# A nanobody against a helical surface of a Paludibaculum sigma-70 domain protein

The surface covered by this binder consisted mostly of helices, bordered by loops, and mixed charged side chains with nonpolar ones. It belonged to an RNA polymerase sigma factor 70 region 4 type 2 domain-containing protein from Paludibaculum, and the binder was a 113-residue nanobody. All structures and outcomes here were computed, by predicting each complex and evaluating its interface, and none was measured.

Target sequence: MIQKQVTTESLNEVYTLALLLTGSRRRADAAVTESLRQITDSGVQCASLHEALLQRTVSAALDGPQHGGEELGLPPEMQRVLALPARLRHCFVLRFLQSMPLEQCARLLRIRPEQVTEYAAAAVRMLADVMVSERAA

Starting nanobody: DVQLQASGGGSVQAGGSLRLSCVASQNISDNGVYGWYRQVPGSQRERVALIMNDFTEYAGSVEGRFTISRDNAKNSIYLQMNNLKPEDSAVYYCRAYLRRSYWGQGTQVTVSS

In silico complex, binder last:
Amino acid sequence: MIQKQVTTESLNEVYTLALLLTGSRRRADAAVTESLRQITDSGVQCASLHEALLQRTVSAALDGPQHGGEELGLPPEMQRVLALPARLRHCFVLRFLQSMPLEQCARLLRIRPEQVTEYAAAAVRMLADVMVSERAA
Amino acid sequence: DVQLQASGGGSVQAGGSLRLSCVASQNISDNGVYGWYRQVPGSQRERVALIMNDFTEYAGSVEGRFTISRDNAKNSIYLQMNNLKPEDSAVYYCRAYLRRSYWGQGTQVTVSS
Repeated sequence: MIQKQVTTESLNEVYTLALLLTGSRRRADAAVTESLRQITDSGVQCASLHEALLQRTVSAALDGPQHGGEELGLPPEMQRVLALPARLRHCFVLRFLQSMPLEQCARLLRIRPEQVTEYAAAAVRMLADVMVSERAA
Repeated sequence: DVQLQASGGGSVQAGGSLRLSCVASQNISDNGVYGWYRQVPGSQRERVALIMNDFTEYAGSVEGRFTISRDNAKNSIYLQMNNLKPEDSAVYYCRAYLRRSYWGQGTQVTVSS
């Protein structure tokens, strides 16, 4: 069944991903808006509008200046992800939160697959440091 | 296992400079993630600088004054610290984020007013 409209659930999920990638409400809004326009203008029917929206939004979010550490009022675990350095954050979000295949991450991020793996692992280590420090306090 | 040996700490007057060195027992990789952290007694370790290939990031308090670099031929990671302030006094640790996370032993930096 070909879906002709993006559901609210899909939009919310893709918007959250855009926030985690861009670290900016403005840039996340722009990425999703542009992706919706591209899907609408192309007239392409897809087996999954969610996947089409997701891939276009990820590409738009990764394009341009990258930021991190902005306070967005998200749950604490999400705010910790936003505090990661941008390159590590992108690898972590795409690999572990989105479960995107390694080769696809490498293509989208324009880095080697080995770098994706090492950067995602470093992100995990940094998040673990914060959790340990918060427990000790 | 990777051993990290940090050195270059010492005492310096405010406005001075120091260069910290961290020598790794195994080859430094362009794919690796390396960093410098610092800790004041009674506080948690804070990230000061990070290097990933040619990409670097700094804590806001040191941006423009500190420079992290890597020399793969010498298996070394450096932190050049310029215009030092008393607030920079801490024990500095290097770290490698490889398959495991490895820490160097600390080197003390003391900046006098």

Each candidate was made from the working design, meaning the best one so far, and compared with it. Mutations were always in the binder.

## CDR2 and CDR3 side chains

The M52V/E57L candidate was compared with the starting design, and its predicted binding was judged worse. In CDR2, a flexible methionine became a short, branched valine, and an acid became nonpolar. Neither design could be placed reliably on the target, so contacts could not explain the loss.

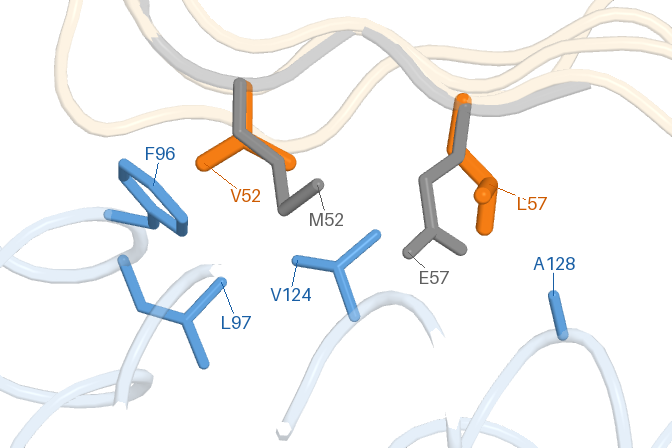
M52V/E57L near target F96, L97, V124 and A128, with the old binder laid onto the new pose, old side chains gray, new ones orange and target residues blue. The close-ups each come from a single predicted structure, whose polar contacts are dashed; the description keeps to bonds found in a majority of the models.

Introduced into the starting design, Y97F produced a loss in predicted binding. This CDR3 mutation kept the aromatic ring and removed its hydroxyl, but the binding geometry was too uncertain to identify a lost partner.

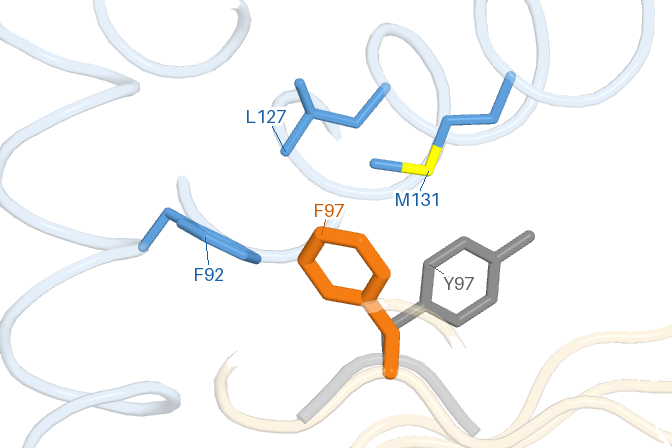
Y97F near target F92, L127 and M131, with the old binder laid onto the new pose.

L98D made modelled binding weaker. It exchanged a nonpolar CDR3 side chain for a charged one, again without a trustworthy pose to interpret.

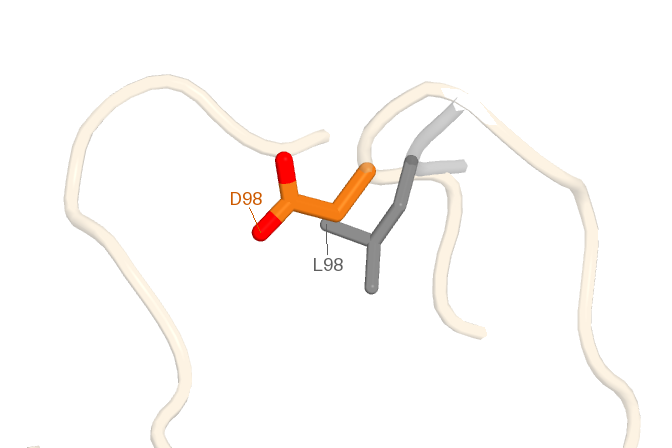
L98D, with the old binder laid onto the new pose and no target residue close enough to draw.

A conservative shortening in CDR2, L50V, weakened predicted binding. The binder's placement remained unresolved, so the cause was unclear, and the starting sequence stayed the working design.

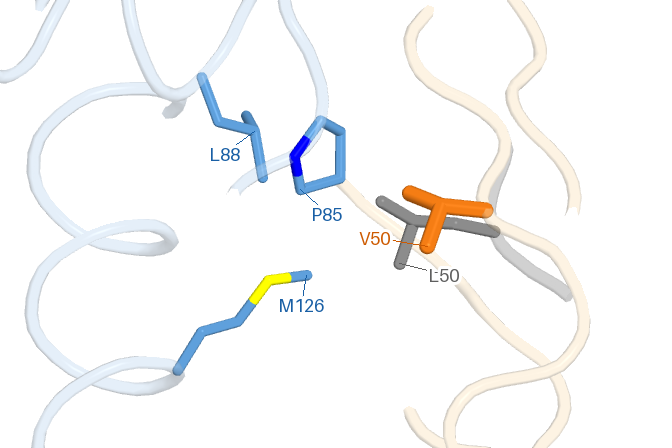
L50V with target P85, L88 and M126.

Predicted binding by the N53Q/F55E candidate surpassed that of the starting design. A credible pose now emerged, with both CDR2 residues at the interface. Q53 hydrogen-bonded to target R112 and Q115 and made a backbone hydrogen bond with target Y119, while E55 formed a salt bridge with target R87. A longer amide and a negative charge plausibly suited this polar, arginine-bearing patch, although neither was tested alone. Both were carried forward.

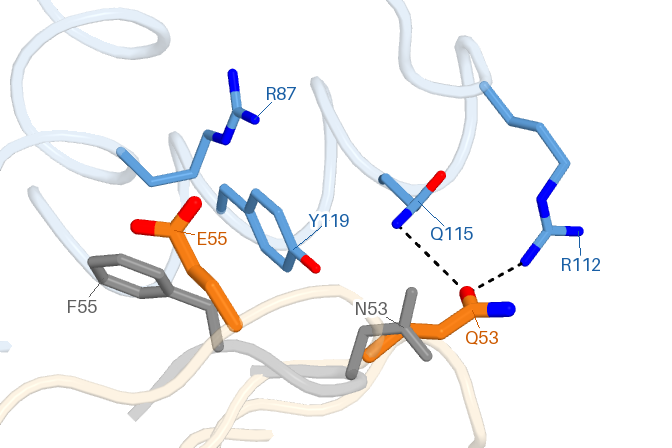
N53Q/F55E with target R87, R112, Q115 and Y119.

## CDR3 and CDR1 along the helical face

L98D was then considered in this new background, where it raised predicted affinity and was kept. L98 had made no consistent contact, and D98 only grazed target E118 and R125. However, neighbouring binder Y97 gained a backbone hydrogen bond with target R125 and a hydrogen bond to target D129, suggesting an indirect benefit through the positioning of CDR3. The same mutation had lost earlier, so its value depended on the surrounding design.

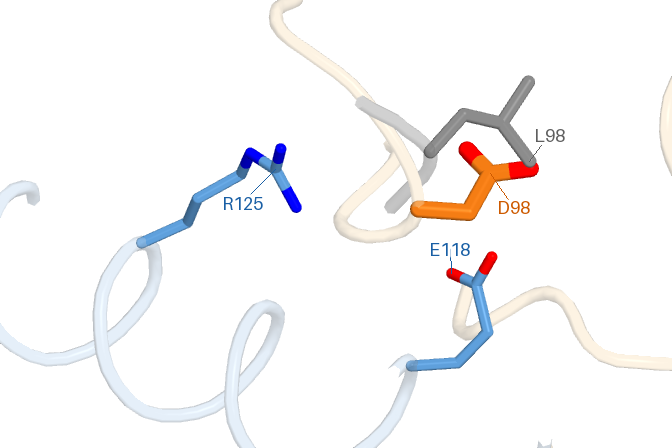
L98D with target E118 and R125.

When N31Y/V33M/D98L was assessed against the working design, its computed binding was far worse. In CDR1, N31 had lightly touched target R112, E114, Q115, E118 and Y119, and V33 had rested against target Y119 and A122. The candidate had no dependable pose. Because L98 had previously been compatible with one, crowding by the larger CDR1 side chains was a reasonable suspicion, on top of undoing the last gain.

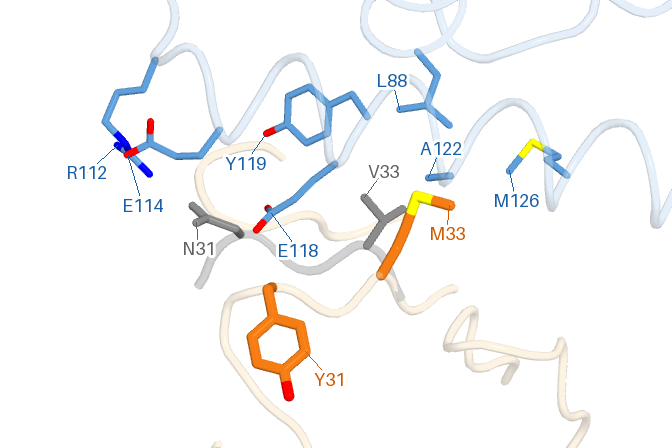
V33M and N31Y with target L88, R112, E114, E118, Y119, A122 and M126.

Placed in the working design, R100L produced essentially no change in predicted binding and was not adopted. Arginine and leucine both merely brushed target R125, suggesting that this CDR3 charge mattered little.

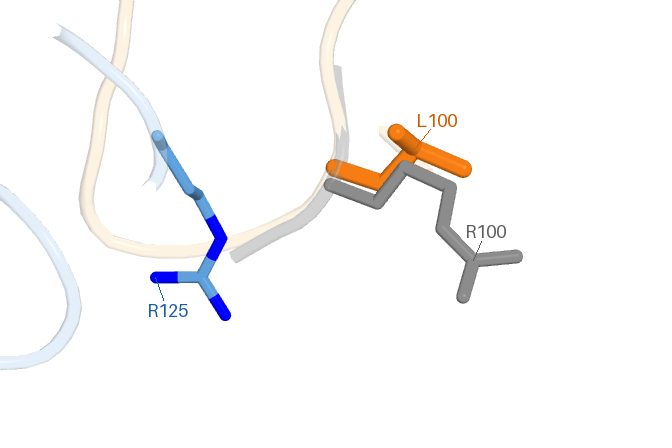
R100L with target R125.

N31V/V33T/R95S made predicted binding much weaker, and the pose became uncertain. It removed the amide at 31, put a hydroxyl where V33 had packed against target Y119 and A122, and eliminated the CDR3 arginine that formed a salt bridge with target D129. Any of these could have contributed.

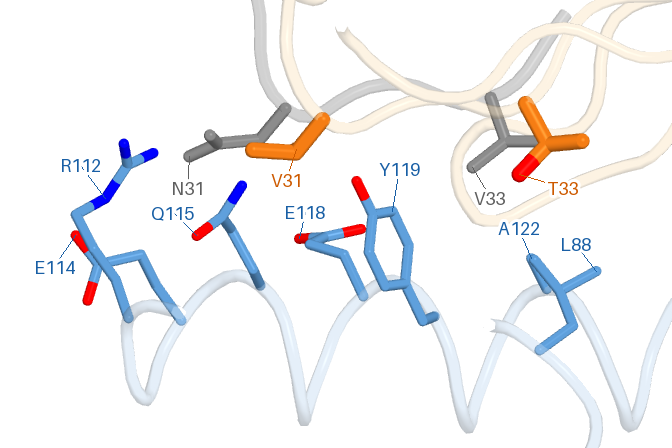
N31V and V33T with target L88, R112, E114, Q115, E118, Y119 and A122.

A single mutation at the base of CDR3, R95N, weakened modelled binding. The short, neutral asparagine made no lasting target contact, so the salt bridge to target D129 disappeared, as did the backbone hydrogen bond between binder Y97 and target R125. Binder N31 gained packing against target E118, and binder D54 and S101 gained hydrogen bonds to target Y119 and D129, respectively. These apparently could not replace the charge pair, and R95 stayed.

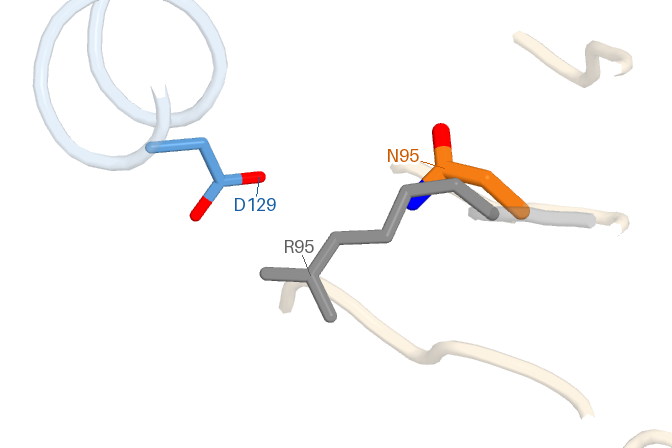
R95N with target D129.

## The surface around target P85 and M126

Computed binding by L50M/Y97F/R100G exceeded that of the working design, and all three mutations were kept. Locally, contacts diminished. M50 only skimmed target P85 and M126, where L50 had packed, and G100 gave up a faint contact with target R125. F97 still lay against target A122, R125 and M126 but lacked the tyrosine's hydrogen bonds.

The gains appeared in CDR1, where D30 made a backbone hydrogen bond with target Q115 and N31 settled against target E114 and Q115. The binder may have seated itself differently, but no single mutation could be credited.

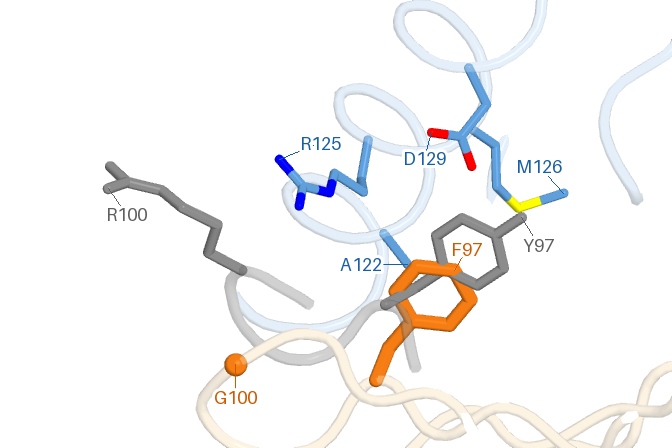
Y97F and R100G with target A122, R125, M126 and D129.

Next came G32E/D54E/F97K, which sharply lowered predicted affinity and left no reliable pose. G32 had made slight contact with target Y119, and D54 with target R87. Lysine at 97 replaced a packed ring with a positive charge near target R125, a plausible mismatch. Replacing the CDR1 glycine with glutamate could also have strained that loop.

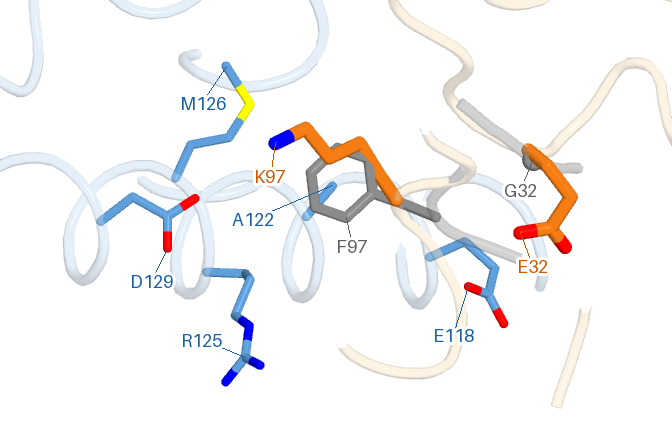
F97K and G32E near target E118, A122, R125, M126 and D129, with the candidate laid onto the earlier design's pose.

The E57Y candidate was weighed against the working design, and its predicted binding proved far worse. E57 in CDR2 had packed against target P85, whereas the tyrosine version could not be positioned with confidence. Aromatic rings often pack well on proline, but here the ring may have been too bulky, or the lost charge may have mattered.

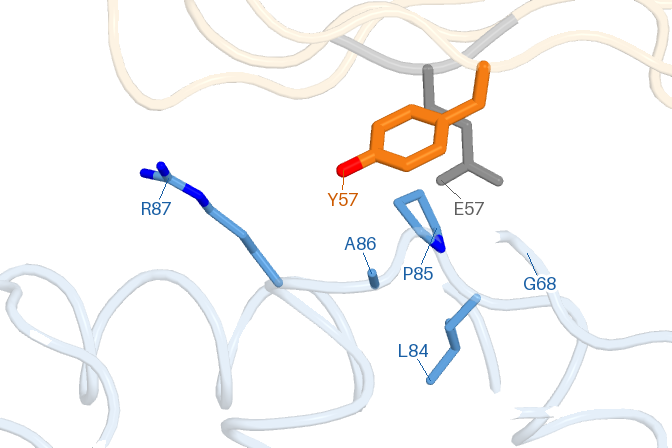
E57Y with target G68, L84, P85, A86 and R87.

## The polar edge at target Q115 and E118

Introduced into the working design, M50L/F97Y/R99S produced a drop in expected binding. The two reversions restored the packing of L50 and the hydrogen bonds of Y97. In CDR3, however, S99 only grazed target R125, whereas R99 had made a backbone hydrogen bond with target E118. Binder D30 lost its bond to target Q115, and binder N31 shifted from target E114 and Q115 to E118. These losses may have outweighed the recovered contacts.

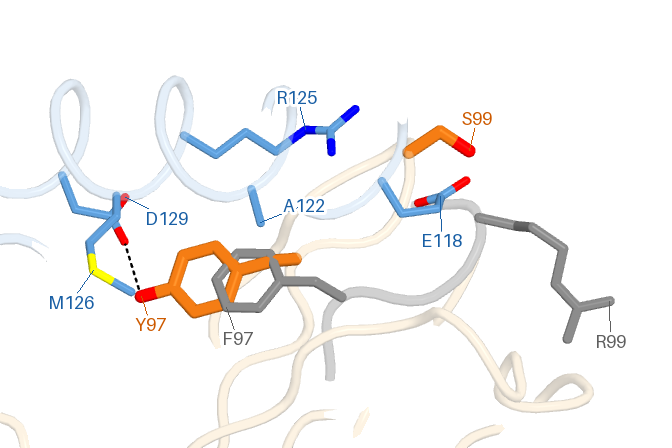
F97Y and R99S with target E118, A122, R125, M126 and D129.

D30E/R99I made computed binding weaker. E30 had no stable target contact and I99 barely reached target R125, so the backbone hydrogen bonds with target Q115 and E118 were gone. Binder N31 again shifted to target E118, and binder E55 stopped packing against target R87, although binder F97 gained a backbone hydrogen bond with target R125. Side chains can influence backbone bonds by shaping a loop, which may have happened here, but neither mutation was isolated.

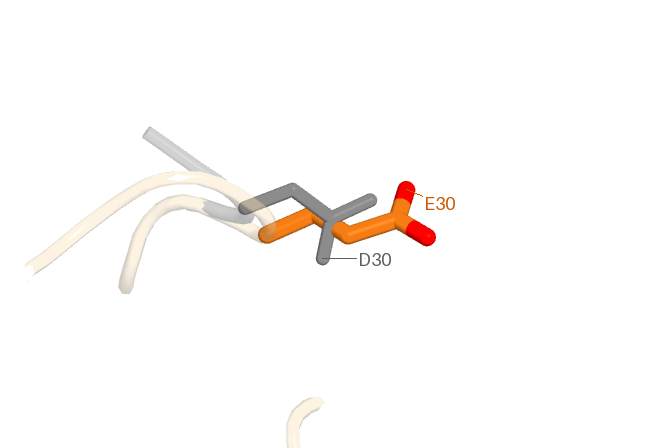
D30E, with the old binder laid onto the new pose and no target residue close enough to draw.

## The whole interface

The best design carried L50M/N53Q/F55E/Y97F/L98D/R100G. Its predicted binding was far better than that of the start, and its interface was modelled with moderate confidence.

Final nanobody: DVQLQASGGGSVQAGGSLRLSCVASQNISDNGVYGWYRQVPGSQRERVAMIMQDETEYAGSVEGRFTISRDNAKNSIYLQMNNLKPEDSAVYYCRAFDRGSYWGQGTQVTVSS

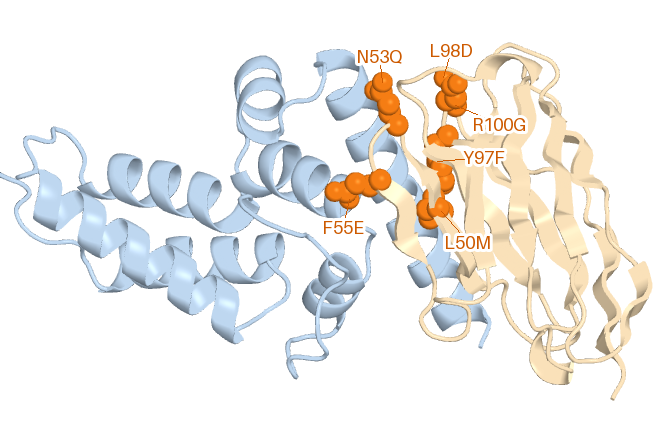
The final complex, with the target pale blue, the binder pale orange and side chains that differ from the start as orange spheres.

The predictions favored a nonpolar centre with polar edges. At the centre, compact V33 met target L88, Y119 and A122, flexible M52 met target R87, L88 and Y119, and an aromatic ring at binder position 97 covered target A122, R125 and M126. Around it, the models favored small polar D30 and N31 near target Q115, together with an amide at 53 and an acid at 55 facing target Q115 and R87. Binder framework residues also contributed, Q44 against target S133 and R47 against target A83, P85 and M126.

Single mutations gave the clearest support for arginine at 95 opposite target D129, glutamate over tyrosine at 57, and aspartate over leucine at 98 once Q53 and E55 were present, despite the nearby like charge of target E118. Position 100 appeared tolerant. With less certainty, because the mutations came in groups, the predictions disfavored enlarging CDR1 residues 30 to 33, replacing R99, or putting lysine in place of the ring at 97.